The starting design is a 72-residue minibinder with no reliably modelled position on its target, a thymidine kinase from Actinomycetota. Nothing here has been assayed: every structure and every effect on binding is a model's prediction.

Target sequence: MAELKYFTGSMNSGKSTMALQEHHSRGGEGVLYTKQDRAGSGVISSRLGLKATAEEIGDLLDLYDDIAERGVPYVIVDEAQFLSYKQVGQLAGVVDGIKIDVYCYGILTDFQGQLFPGSKRLVELADKIEVLPVYARCWCGNRATHNARVVDGVMVYKGEQVHIGGNESYTTLCRHHFMAGVA

Starting design: NEEDERIARDAIDEVLRDFGIDPDDPDIEYSFVTKENPTFGFAEYKDGSWQIVVLLSNGELQIFPSNLEKRQ

Co-folded model of the target and the binder:
């Protein structure tokens, strides 16, 4: 039975790699989409050297109509957090009306903890959700349960994405070191 | 299930208390989405100034970054 399936996890979990692997394992005859918060390249690649041509989703694209015209056996969407509320509903319609699998890969929240609208709608509509297994440890060796934003080596709880002249990264911490602010 | 929602709520409460926020503040809206495996827990302040997202899957809790600031 066809299903809408949402794959999510921490910000460091290799989701694009998994999307590419699924596309290749199904024989590559489906359609791979991506959506960008900014202008994109139309190519999804992985650190393992896998690549595939991806169709860009514009904000006004009707995904049901587009997929119906293609006649593909499956759909994979990377960067699905950027989908509009309506576009996720269209993908659910593809599963229900066209009877093909739709697999969506994306992160749940932005770096400030705000839900992406696409991610919220996917949580609501997906038939199945898989959380990608990322067993992270704090630098102290304890299991990490908190995702922390680090800018120029300094942990931040809130603030701008990037300081002028600074670098941003993410790490995982146990609760103790998260609350102590010691990345 | 109800146990997973309780665990998710307790995690949110702990985050709020760590930042000096009363989890019983009536201006905090709580919601949960429970699938067969994962449970998502959400807390949002009514003016939209912050939110908390937690995820419980296979007994493992993830707390996502938030835009909270420590209180005094």

The first candidate is P38V, in the binder's second strand, where the proline has no dependable contacts to describe. Does it help or harm predicted binding? It helps greatly, and this becomes the working design. The binder now has a settled position, with V38 just grazing the target's I129 and V131. So light a touch hardly explains the gain; more likely valine suits a strand better than proline, which lacks a backbone NH for pairing.

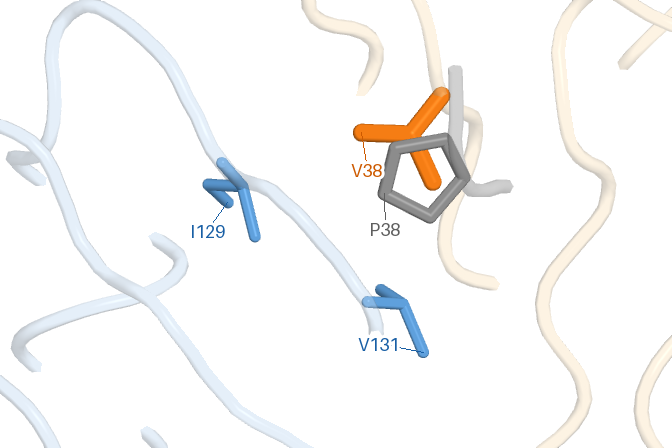
P38V beside the target's I129 and V131, with the old side chain gray, the new one orange and target residues blue. Dashes in these pictures mark polar contacts in a single prediction; only those that persist from model to model count as bonds in the text.

In the fourth strand, the binder's I63 rests against the target's T145. Is there any predicted penalty from I63V? None, and no bonus either, so the working design stands. Valine still reaches T145, which suggests that isoleucine's extra carbon is dispensable.

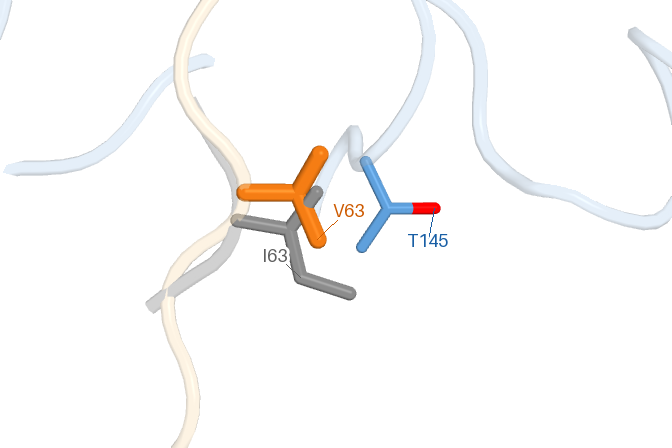
I63V beside the target's T145.

F19, in the binder's helix, lies against the target's H146 and F178. Should F19W be avoided? Here, yes: predicted binding drops, and the phenylalanine stays. Tryptophan keeps H146 but loses F178, and the neighbouring binder residue D18 lets go of both. The larger ring may be hard to accommodate in this arrangement.

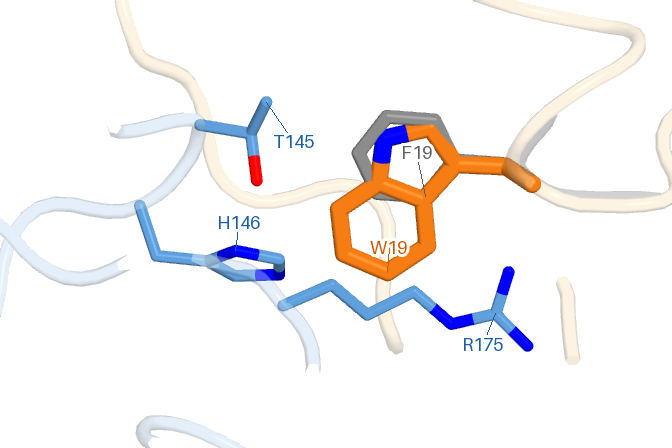
F19W with the target's T145, H146 and R175, the two designs superimposed.

From the first strand, the binder's K35 hydrogen-bonds to the target backbone at V123, E124 and A126, and leans on I129. What happens to affinity with K35R? Computed affinity holds steady, and we keep lysine. Arginine makes the same contacts, so either long, positive side chain seems able to serve these backbone carbonyls.

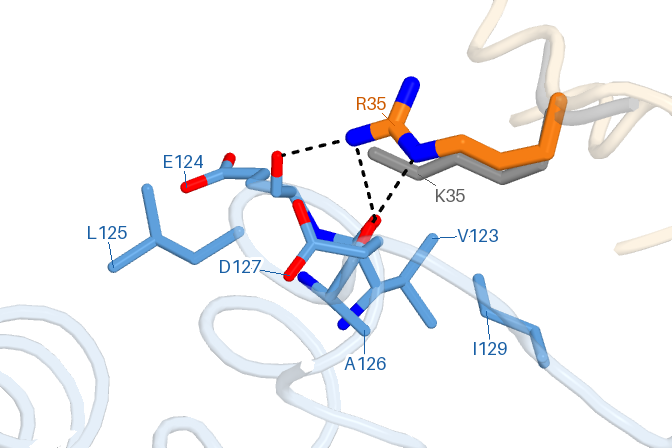
K35R beside the target's V123, E124, A126 and I129.

The binder's loop residue N37 hydrogen-bonds to the backbone of the target's I129. What is the verdict on N37W: tighter, looser or the same? Much looser, by prediction, so it is discarded. The binder no longer finds a definite position. A bulky ring probably cannot stand in for a small amide so close to the target backbone.

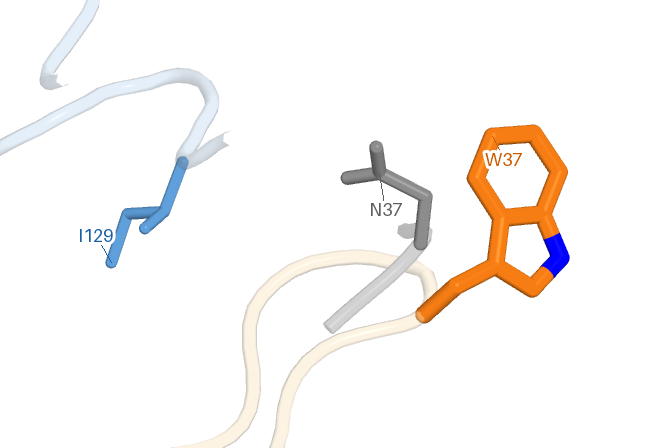
N37W near the target's I129.

F42, on the binder's second strand, nestles among the target's L115, K120 and V123. Does F42R make it bind better? No, predicted binding falls sharply, and F42 stays. Again the placement becomes uncertain. The likely trouble is a charge entering a greasy patch, next to the already positive K120.

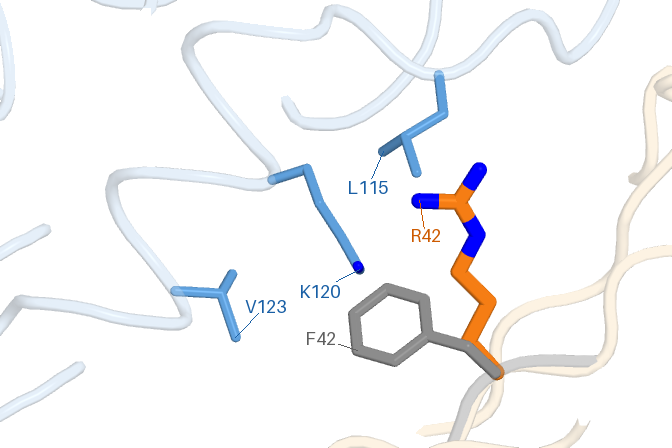
F42R overlaid on the earlier pose, with the target's L115, K120 and V123.

Now consider Y45F/E60D/I63V. The binder's Y45, in the second strand, has no lasting target contact. In the fourth, E60 touches and hydrogen-bonds to the target's Y135, while I63 meets T145. Does the combination help or harm? It helps predicted binding, and all three substitutions enter the working design.

F45 remains out of contact, V63 keeps T145, and D60 holds the Y135 hydrogen bond while forming a salt bridge with the target's R143. It is tempting to credit that bridge, but E60 also forms it in the neutral I63V and K35R candidates. We cannot assign the gain to one substitution.

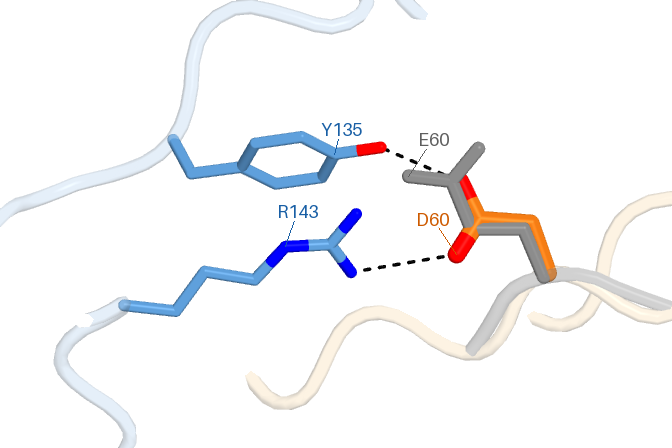
E60D with the target's Y135 and R143.

In the binder's tail, K70 lies against the target's M155, Y157, F178 and M179, and pairs backbone to backbone with K158. Any penalty from K70E? Yes, a heavy one in the model, so lysine is retained. Glutamate makes no lasting contact, the binder shifts, and its D18 loses H146 and R175. Lysine's long hydrocarbon stem may supply packing that the shorter acid cannot.

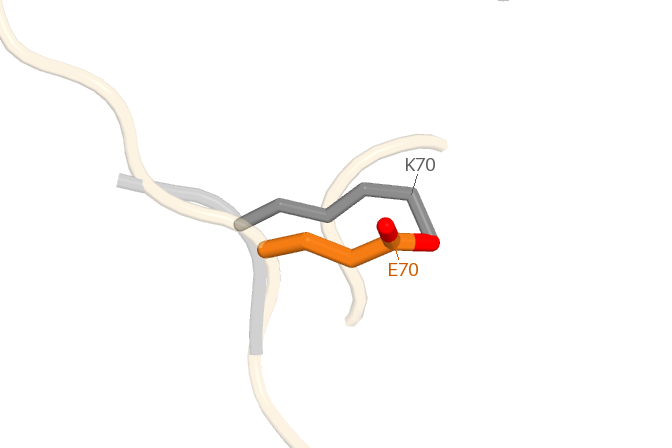
K70E with the two designs superimposed and no target residue near enough to draw.

Next door, the binder's R71 touches the target's K158, bringing two positive charges together. Should R71I be avoided? Yes, predicted binding drops steeply, and we leave it behind. Isoleucine only brushes K158, while the binder's D18, K35 and W50 each lose a contact. Removing a repulsion would seem helpful, and the local contacts do not explain so large a loss.

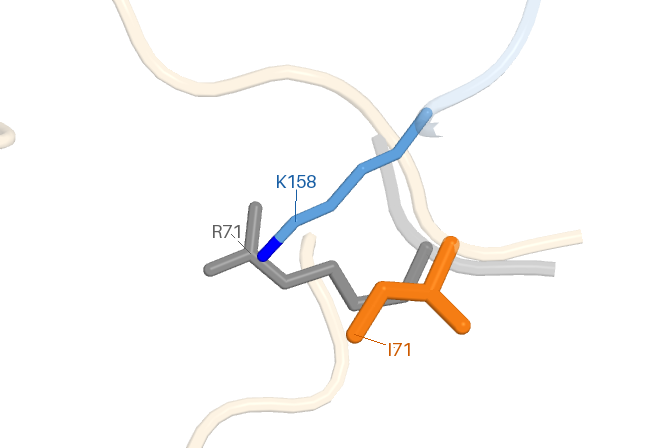
R71I beside the target's K158.

We return to the binder's F19, still against the target's H146 and F178, but now with Y45F/E60D/I63V in place. What happens to affinity with F19W? Predicted affinity rises, and tryptophan joins the working design. This time the ring keeps both partners and adds the target's N147. The binder's P65 also gains contact with A144 and T145, though some contacts elsewhere lapse. The intervening substitutions may let the larger ring seat differently: a substitution's value can depend on the rest of the sequence.

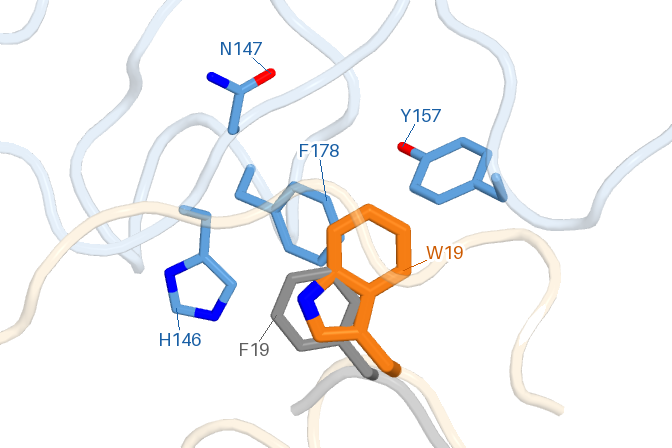
F19W among the target's H146, N147, Y157 and F178.

F40M/G48L/I52Q alters the binder's second and third strands. F40 covers the target's V123, I129 and V131, G48 skims Q114, and I52 sits against L108 and L115. Tighter, looser or the same? Far looser in the model, and none is kept. No trustworthy placement remains. Losing an aromatic ring, enlarging a glycine and making a hydrophobic contact polar could each contribute, but we cannot separate them.

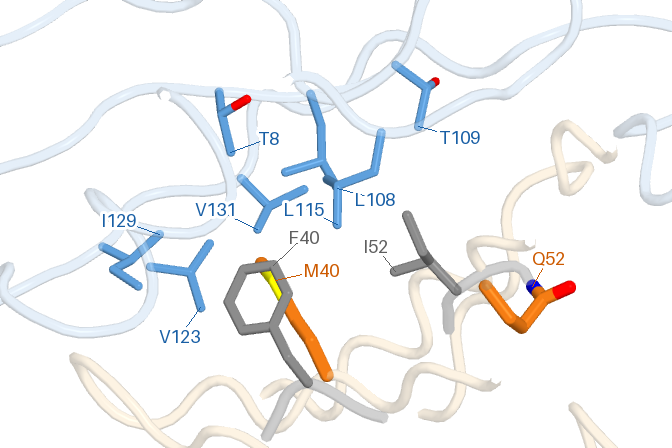
F40M and I52Q overlaid on the earlier pose, near the target's L108, L115, V123, I129 and V131.

The binder's D60 hydrogen-bonds to the target's Y135 and pairs with R143. Does D60Y improve binding? No, it is predicted to bind much worse, so aspartate stays. Tyrosine rests against R143, but both polar links disappear and the binder moves. This site appears to favor an acid, as both glutamate and aspartate serve it.

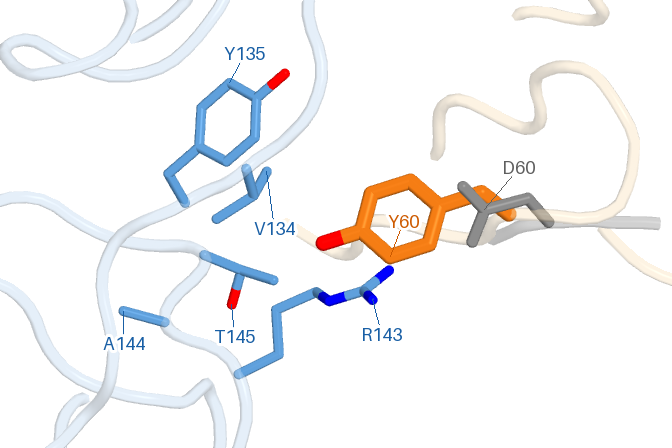
D60Y near the target's Y135 and R143.

The binder's loop residue N67 hydrogen-bonds with the target's Q112, Q114 and N147, and presses against N147 and Y170. Does N67P help or harm? It badly harms predicted binding and is set aside. The binder shifts, leaving proline touching only the target's Y157. With neither a backbone NH nor a side-chain amide, proline presumably cannot sustain that network.

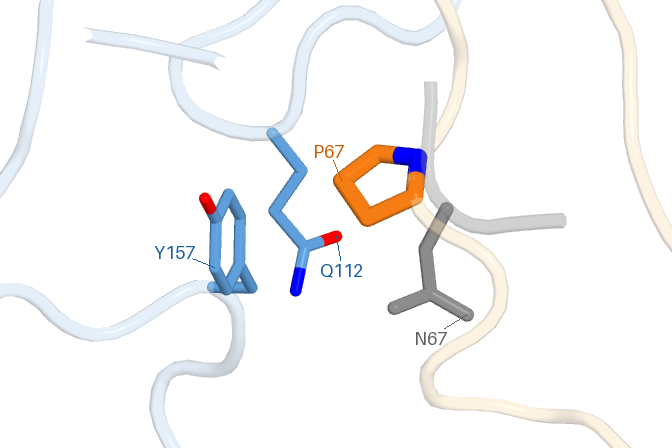
N67P with the target's Q112 and Y157, the two designs superimposed.

On the first strand, the binder's V33 meets the target's V123. Any penalty from V33L? Yes, a large predicted one, and valine remains. The model can no longer place the binder with confidence. One contact hardly accounts for this; perhaps leucine crowds the site or supports the strand less well.

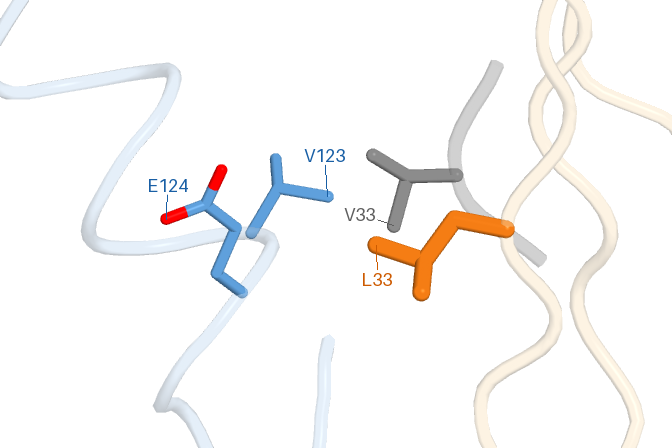
V33L beside the target's V123 and E124.

Now take W19L/F42E/R71E. The binder's W19 contacts the target's H146, N147 and F178, and F42 contacts L115, K120 and V123, while R71 by now has no steady partner. Should this combination be avoided? Yes, computed binding drops sharply, and the working design is unchanged. The binder shifts, L19 reaches only the target's M179, and E71 finds no partner. E42 forms a salt bridge with K120 but gives up the hydrophobic packing. That echoes F42R, although the blame here cannot be divided.

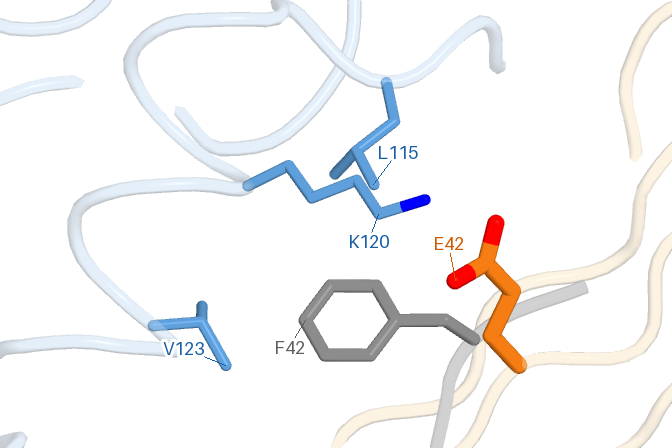
F42E with the target's L115, K120 and V123.

The best design overall carries F19W/P38V/Y45F/E60D/I63V. It has a confidently modelled interface and is predicted to bind far better than the start.

Final design: NEEDERIARDAIDEVLRDWGIDPDDPDIEYSFVTKENVTFGFAEFKDGSWQIVVLLSNGDLQVFPSNLEKRQ

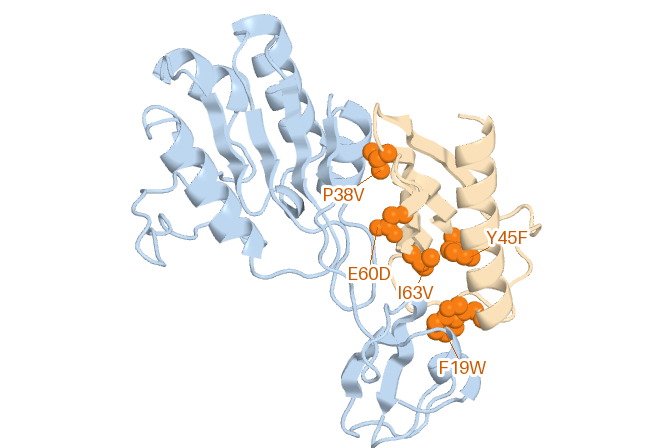
The final complex, with the target pale blue, the binder pale orange and side chains that differ from the start as orange spheres.

What does this target want from a binder? The predictions favor a hydrophobic sheet face, with the binder's V33, F40, F42, W50, I52, V54 and L56 covering the target's L108, L115, V123, I129 and V131, and valine over proline at binder position 38. On the helix they favor an aromatic at 19 against the target's H146 and F178, with tryptophan preferred only alongside Y45F/E60D/I63V. Beside it, the binder's D18 holds the target's H146 and R175.

The favored polar anchors on the binder are lysine or arginine at 35, asparagine at 37 and 67, and an acid at 60 facing the target's Y135 and R143. Binder position 63 accepts valine or isoleucine, and F64 through N67 lie closely along the target. The predictions argue against charge at 42, leucine at 33, large rings at 37 or 60, and proline at 67. They also disfavor K70E and R71I, even though neither tail position holds a steady contact in the final model.